# Designing a minibinder against a DUF1902 protein

The target is a DUF1902 domain-containing protein from Hyphomicrobiales.

Target sequence: MIRHAVIRCAWDNDAGVWFVQETDIPGLMTEAPTLDALRRKLPIMIRDLDAFASGTEVELDLIAHAHERIRFEAA

Starting binder sequence: SRRLLERYVREFVEYLRERGELEELSEKSPDTHEMFFIIYAIRKLLGEPGLSDREAFRALRKAKRENPELRREIREGVREFLEIVRAERERRRR

Modelled complex:
């Protein structure tokens, strides 16, 4: 059986970390300084949370979003 | 203070032991240990029991930005908690 889970990650400019903002997986909250570091810890933590039944294959969709505001100087 | 975080570590460990949950947690990864401790500590440190876990996590990130000493205390509390959980794991494997 293949299950699908979405993990929405956001960048926190002030803290300098990527964090799990929204997800289908109850109780998953974590952060990391890079998206790659966050991606590496997620499968282990999801398994630890027993989020899916034994024998389940899970496809994880990571959606990363960063918001930035820039200001143009007046001439 | 440092003593406050040490108390929270001991309280959380005792809570887990009383429920038989420390044994189960000890078999999970350090990243998971950290997550559970941080959620517990957030609620105690912020004094806002009505916050969802996600709201509390957001509030802690903001508080840590504004308070370097809090950042250090949380890091130390996590380290101490991880040591206790690791010792429990080793005890049970003997």
């Amino acid at each position: 059986m293949i299950r699908h889970a979405v993990i929405r990650c956001a960048w926190d400019n002030d803290a300098g970390v990527w964090f799990v903002q929204e997800t289908d997986i109850p109780g998953l909250m974590t952060e990391a300084p890079t998206l790659d570091a966050l991606r590496r810890k997620l499968p282990i933590m999801i398994r630890d949370l027993d989020a899916f039944a034994s024998g389940t294959e899970v496809e994880l969709d990571l959606i990363a979003h960063a918001h930035e505001r820039i200001r143009f100087e007046a001439a | 203070s440092r003593r406050l975080l040490e108390r929270y570590v001991r309280e959380f460990v005792e809570y887990l032991r009383e429920r038989g949950e420390l044994e189960e947690l000890s078999e999970k990864s350090p990243d998971t240990h950290e997550m559970f401790f941080i959620i517990y500590a957030i609620r105690k440190l912020l004094g806002e029991p009505g916050l969802s876990d996600r709201e509390a996590f957001r509030a802690l990130r903001k508080a840590k930005r504004e308070n370097p000493e809090l950042r250090r205390e949380i890091r130390e509390g996590v380290r101490e908690f991880l040591e206790i959980v690791r010792a429990e794991r080793e005890r049970r494997r003997r």

Every judgment of binding here, like every structure, comes from computation rather than measurement.

## Helix 4 and the target's Met29 loop

What happens if the binder takes Phe57 to Met, removing a ring that lies against target Met29, Thr30 and Glu31, along with Val85 to Met, outside the interface? The mutant is a better predicted binder and becomes the baseline. Met57 touches only target Met29, and Met85 makes no lasting contact, so the contacts do not explain the gain.

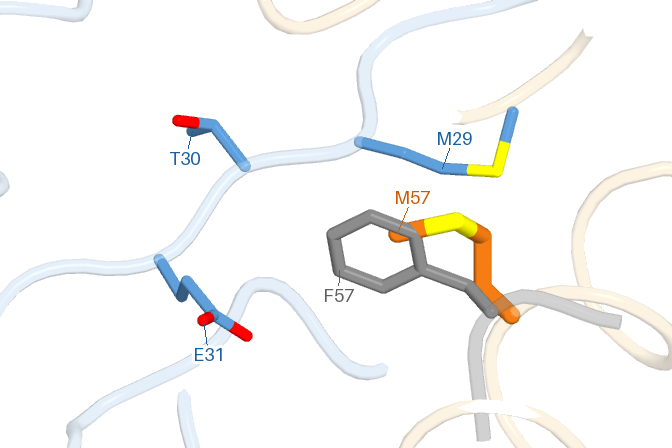
Phe57 to Met beside target Met29, Thr30 and Glu31, with the old side chain gray, the new one orange and target residues blue. Each close-up shows one of several predicted models, with close polar atoms joined by dashes; only those that persist from model to model count as bonds in the text.

Binder Arg54 hydrogen-bonds to the backbone of target Gln21, so what follows from Arg54 to Lys, with Arg71 to Lys off the interface? The pair is predicted to be harmless, and the baseline stays. Lys54 forms a salt bridge with target Glu22, perhaps an even trade.

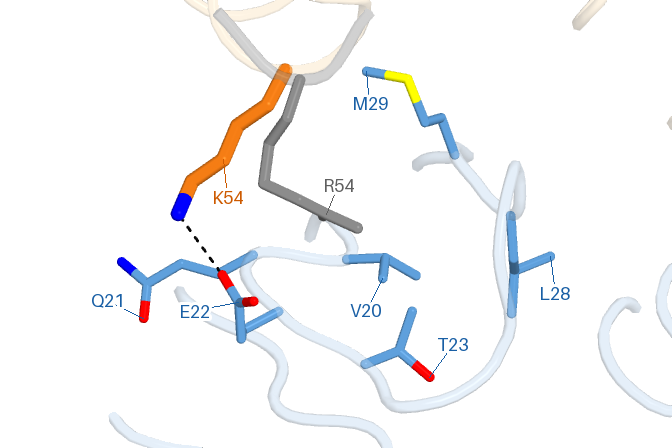
Arg54 to Lys near target Gln21 and Glu22.

How about Arg54 to Tyr at that same backbone contact, with Asp31 to Thr against target Lys41 and Met45? This mutant is predicted to bind worse. Tyr54 only grazes target Gln21 and Met29, while Thr31 keeps just Met45. Either loss could be responsible.

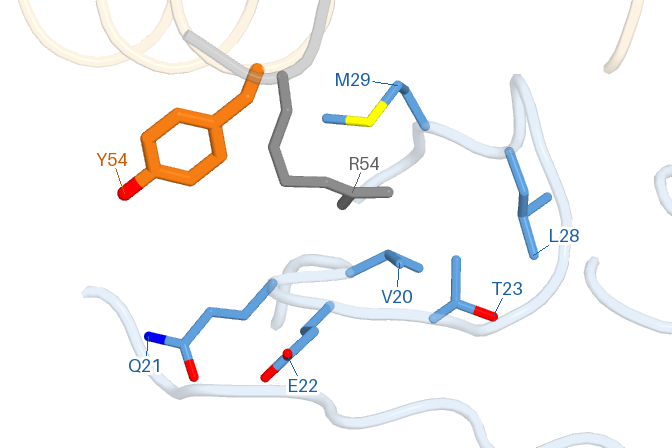
Arg54 to Tyr near target Gln21 and Met29.

Binder Asp53 and Met57 both rest on target Met29; what do Asp53 to Ala and Met57 to Phe do? Their predicted effect is positive, and both enter the baseline. Phe57 again spans target Met29, Thr30 and Glu31, while Ala53 just brushes Gly27 and Met29. Broader packing may help, as may removing a charge beside a greasy side chain.

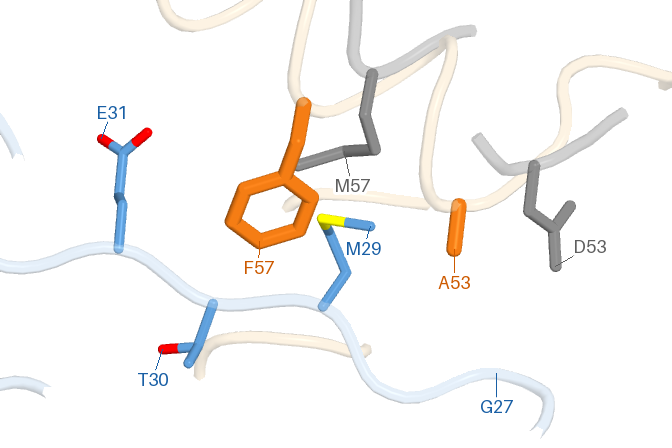
Met57 to Phe and Asp53 to Ala beside target Gly27, Met29, Thr30 and Glu31.

What of Phe36 to Val, where the ring meets target Leu49, and Leu60 to Tyr, where the leucine skims target Glu31? Predicted binding is about the same, and neither is kept. Tyr60 remains a marginal contact and Val36 no longer reaches Leu49, suggesting that this contact is dispensable.

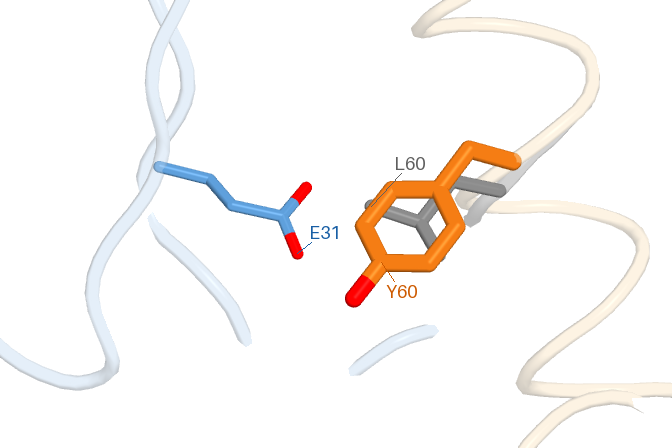
Leu60 to Tyr beside target Glu31.

How does the binder take Ala53 to Asp, at the edge of target Gly27 and Met29, with Glu83 to Arg outside the interface? It is a far poorer predicted binder. Neither new residue holds a target contact. A carboxylate may be costly near this loop without a partner, though Arg83 could share the blame.

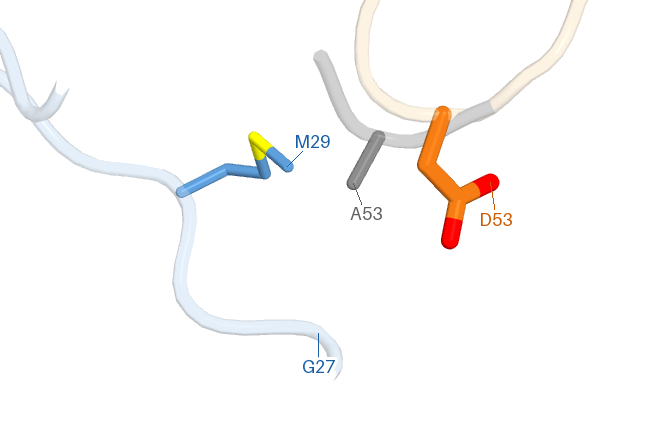
Ala53 to Asp near target Gly27 and Met29.

## Across helices 3 and 4

Binder Asp31 touches target Lys41 and Met45, and binder Phe57 covers the Met29 loop; what comes of Asp31 to Phe with Phe57 to Tyr? The predicted effect is neutral, leaving the baseline in place. Phe31 adds target Ile44 as binder Ser29 loses it. Tyr57 covers the same loop residues, so either ring seems to fit.

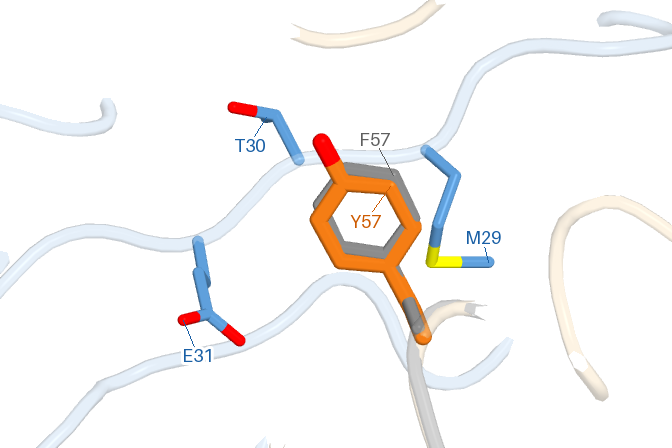
Phe57 to Tyr against target Met29, Thr30 and Glu31.

Binder Arg61 pairs with target Asp12 and lies along Ala15, Val17 and Phe19. What follows from Arg61 to Glu, plus Phe36 to Met opposite target Leu49? The replacements are expected to reduce affinity. Met36 loses Leu49, and Glu61 keeps only Ala15 while sitting near the negative charge of target Glu31. Since losing Leu49 is tolerated with valine, the charge reversal is the likelier cause, even though binder Arg58 takes over the salt bridge.

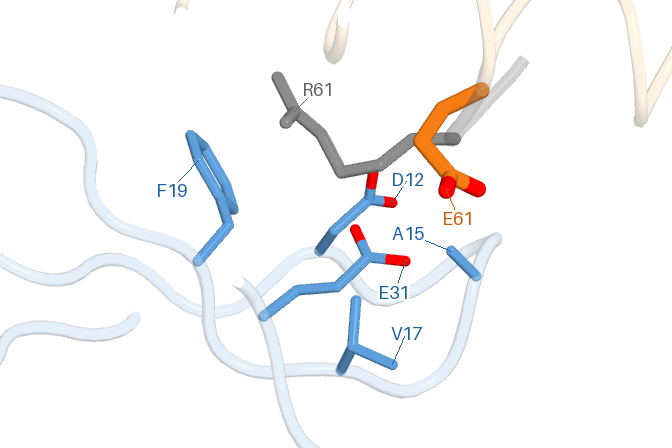
Arg61 to Glu among target Asp12, Ala15, Phe19 and Glu31.

What about Ala53 to Phe, on the fringe of the Met29 loop, with Arg65 to His, where the arginine pairs with target Asp12 and touches Asp14? Expected affinity hardly moves, and the baseline stands. Phe53 settles on target Gly27, so there appears to be room. His65 hydrogen-bonds to the Asp14 backbone, possibly offsetting its lost salt bridge.

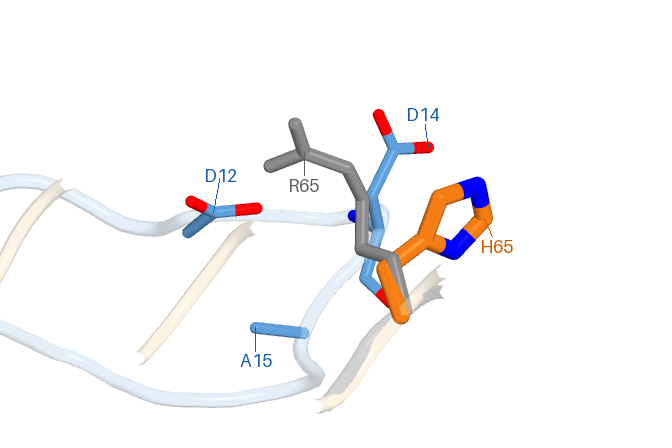
Arg65 to His near target Asp12, Asp14 and Ala15.

How do Phe57 to Ile, over target Met29 through Glu31, and Arg61 to Lys, over the target's Asp12 patch, fare together? They are predicted to be harmful. Ile57 touches target Phe19 and Met29 but loses Thr30 and Glu31. Lys61 bridges target Asp12 and Glu31 but loses Ala15 and Val17. Shape may therefore matter here as well as charge and greasiness.

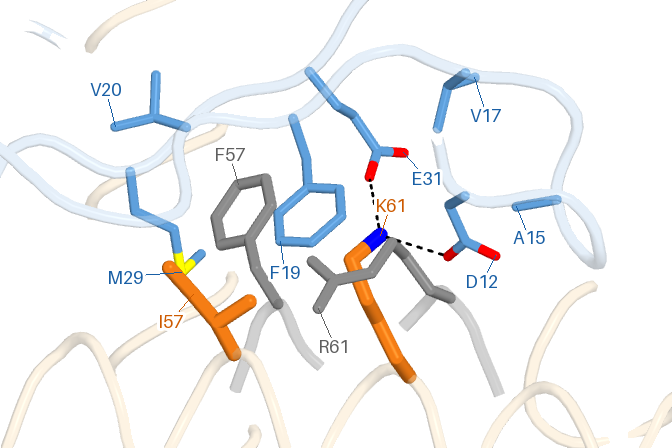
Arg61 to Lys and Phe57 to Ile near target Asp12, Phe19, Met29 and Glu31.

Binder Lys64 forms a salt bridge with target Glu31; what results from Lys64 to Tyr, with Val9 to Ala off the interface? The mutant is predicted to bind about equally well and is set aside. The pose shifts, bringing Tyr64 onto target Met29 and binder Arg58 into a salt bridge with target Glu22, which may compensate.

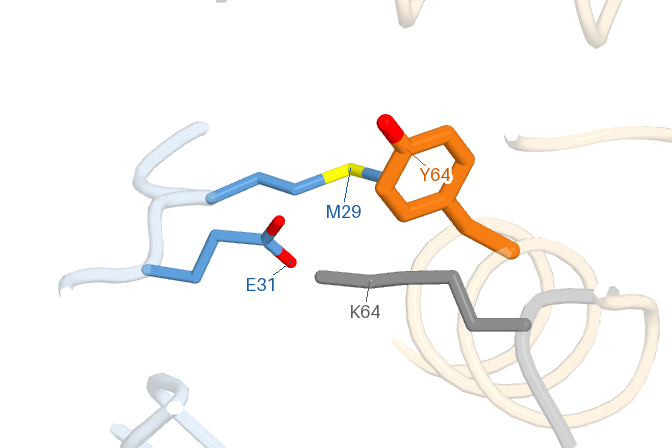
Lys64 to Tyr near target Met29 and Glu31, with the old binder overlaid on the new pose.

Binder Met35 nestles among target Leu28, Met29, Met45 and Leu49, so what should we expect from Met35 to Gln, with Arg79 to Lys outside the interface? The predicted effect is negative. Gln35 hydrogen-bonds to the backbone of target Gly27 but loses the leucines. A polar amide probably suits this hydrophobic patch poorly.

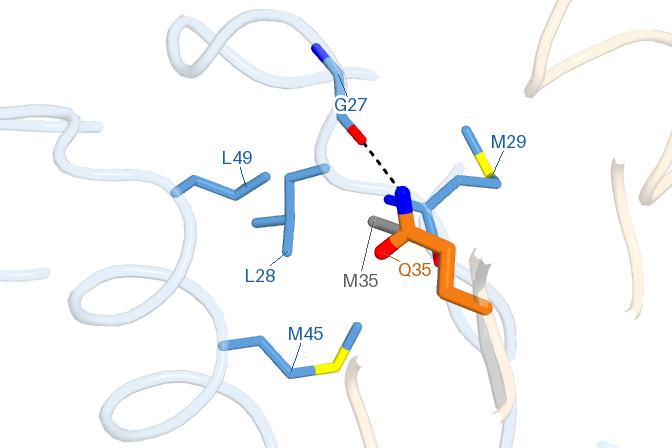
Met35 to Gln among target Gly27, Leu28, Met29, Met45 and Leu49.

And Asp31 to Glu, against target Lys41 and Met45, with Ala53 to Ile, at the rim of the Met29 loop? Predicted binding is essentially unchanged, as is the baseline. Glu31 adds target Ile44 and Ile53 leans on target Gly27 and Met29. Binder Ser29 and Arg54 lose Ile44 and Met29 respectively, so the packing may simply be redistributed.

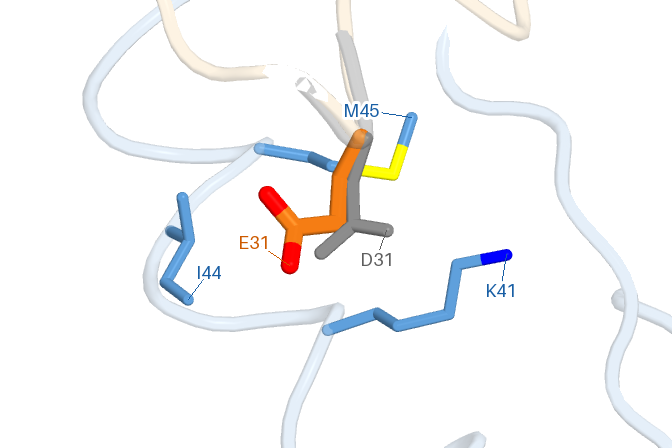
Asp31 to Glu beside target Lys41, Ile44 and Met45.

## Helices 4 and 5

Neither binder Arg75 nor Leu82 has a lasting target contact; what do Arg75 to Tyr and Leu82 to Ile bring? They are expected to enhance affinity, and the mutant becomes the baseline. Tyr75 hydrogen-bonds to target Glu31, which now pairs with binder Arg71 in place of Lys64, and binder Glu34 pairs with target Lys41. These polar links plausibly explain the gain, although Ile82, still out of contact, may contribute indirectly.

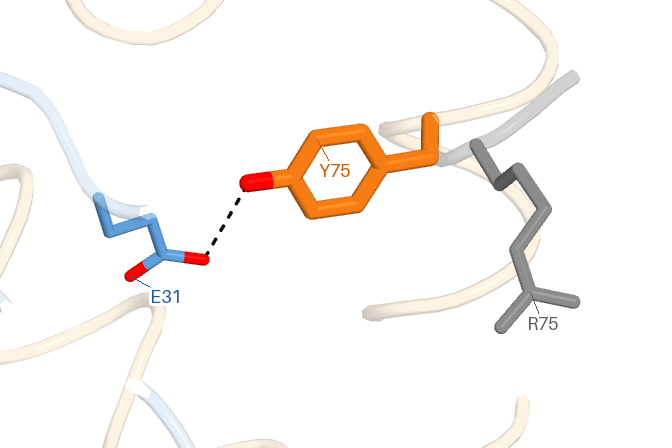
Arg75 to Tyr beside target Glu31.

Binder Arg54 now rests on target Met29, and Phe57 still spans that loop, so how do Arg54 to Ala and Phe57 to Leu compare? The result is a poorer predicted binder. Ala54 scarcely reaches Met29, and Leu57 loses target Thr30 and Glu31. The smaller side chains probably cover too little of the loop.

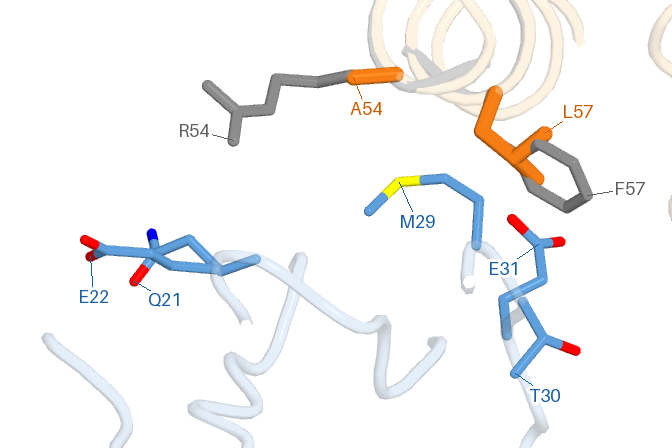
Phe57 to Leu and Arg54 to Ala near target Met29, Thr30 and Glu31.

What if the replacements are Phe36 to Ala, at target Leu49, and Phe57 to Glu, at target Met29 through Glu31? Binding is predicted to be worse. Ala36 loses its contact, while Glu57 lies against target Phe19 and Met29, nonpolar neighbors that likely suit a charge badly.

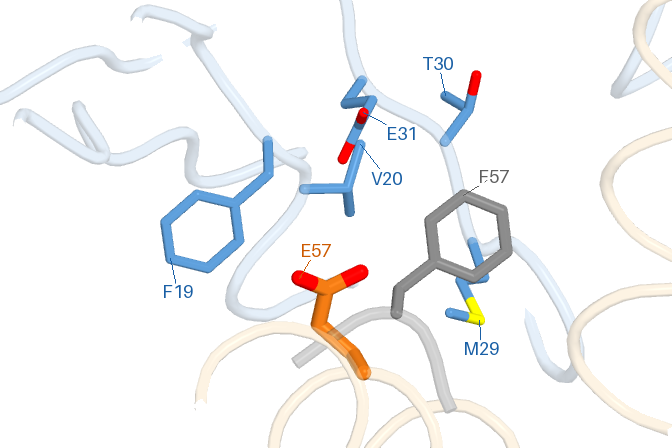
Phe57 to Glu near target Phe19, Met29 and Glu31.

Where do Arg54 to Pro and Lys64 to Ile lead, given that the old side chains touch target Met29 and Ala15 respectively? The pair is predicted to be harmful. Pro54 keeps Met29, but Ile64 is out of contact, and binder Phe57 and Arg61 each lose some packing. Either replacement might disturb how helix 4 sits.

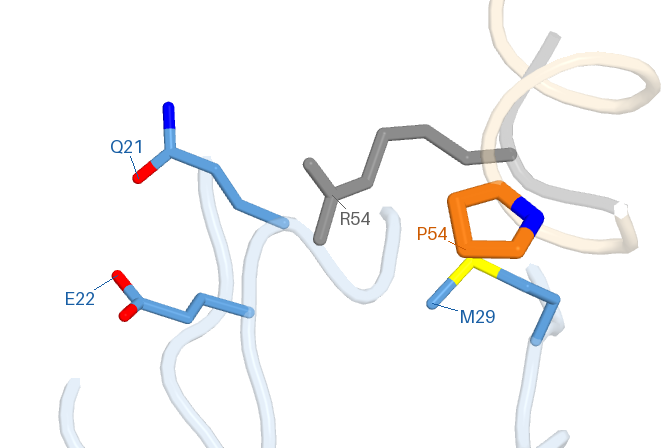
Arg54 to Pro near target Gln21, Glu22 and Met29.

What happens with Leu60 to Ser, at a glancing contact with target Glu31, and Arg61 to Tyr, at target Asp12, Ala15, Val17 and Phe19? The predicted effect is strongly negative. Ser60 has no lasting contact, and Tyr61 touches only Glu31. Losing the arginine's whole patch, salt bridge included, is the likeliest reason.

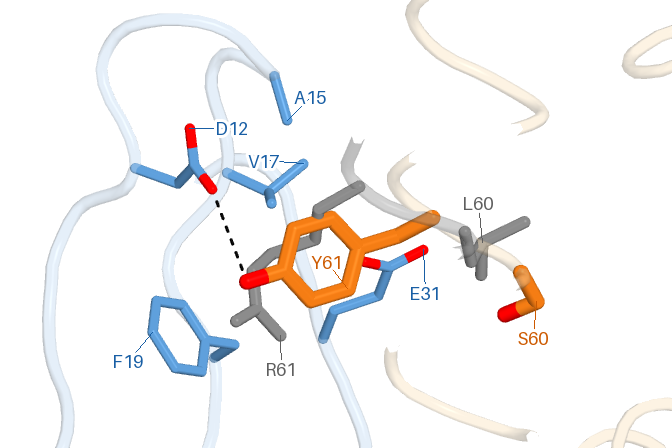
Arg61 to Tyr and Leu60 to Ser near target Asp12, Phe19 and Glu31.

How does Phe57 to Tyr, over target Met29 through Glu31, fare alongside Ile42 to Ala, outside the interface? This combination is expected to reduce affinity. Tyr57 loses Glu31, and binder Arg61 loses packing against target Asp12 and Ala15. Because Tyr57 is tolerated in an earlier mutant, Ala42 may be weakening the binder's internal support, though the baseline also differs.

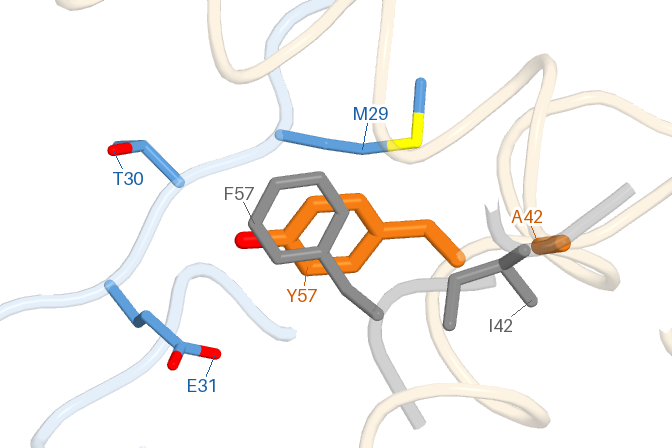
Phe57 to Tyr and Ile42 to Ala, with target Met29, Thr30 and Glu31.

## The whole interface

The best design overall carries Asp53 to Ala, Arg75 to Tyr, Leu82 to Ile and Val85 to Met. It is predicted to bind far better than the start, with a confidently modelled interface.

Final binder sequence: SRRLLERYVREFVEYLRERGELEELSEKSPDTHEMFFIIYAIRKLLGEPGLSAREAFRALRKAKRENPELRREIYEGVREFIEIMRAERERRRR

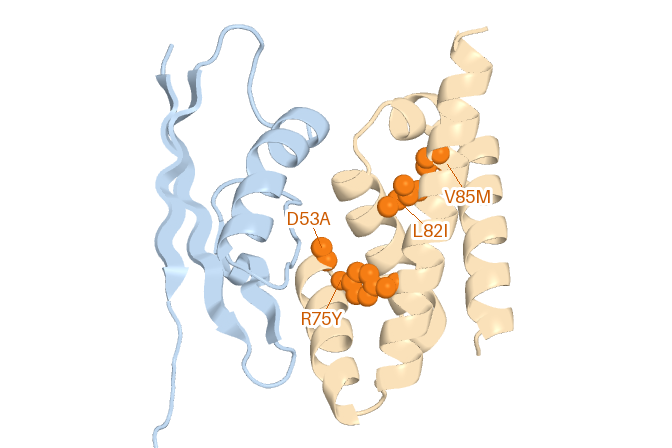
The final complex, with the target pale blue, the binder pale orange and side chains that differ from the start as orange spheres.

What, then, does this target want? The predictions favor hydrophobic Met35 against target Leu28, Met29 and Met45, and Arg61 reaching target Asp12 across Ala15, Val17 and Phe19. They generally favor an aromatic ring at binder position 57, although methionine appears there in one improved mutant, and a long, positive side chain at 54. In the best model, binder Tyr75 and Arg71 engage target Glu31, binder Glu34 pairs with target Lys41, and binder Lys28, Ser29 and Thr32, never varied, hydrogen-bond to target Asp48.

Binder positions 31 and 36 allow some variety, and 53 accepts nonpolar side chains both small and large. Allowing for the fact that replacements come in pairs, the predictions argue against negative charge at 53, 57 or 61, a polar amide at 35, and giving up the arginine at 61.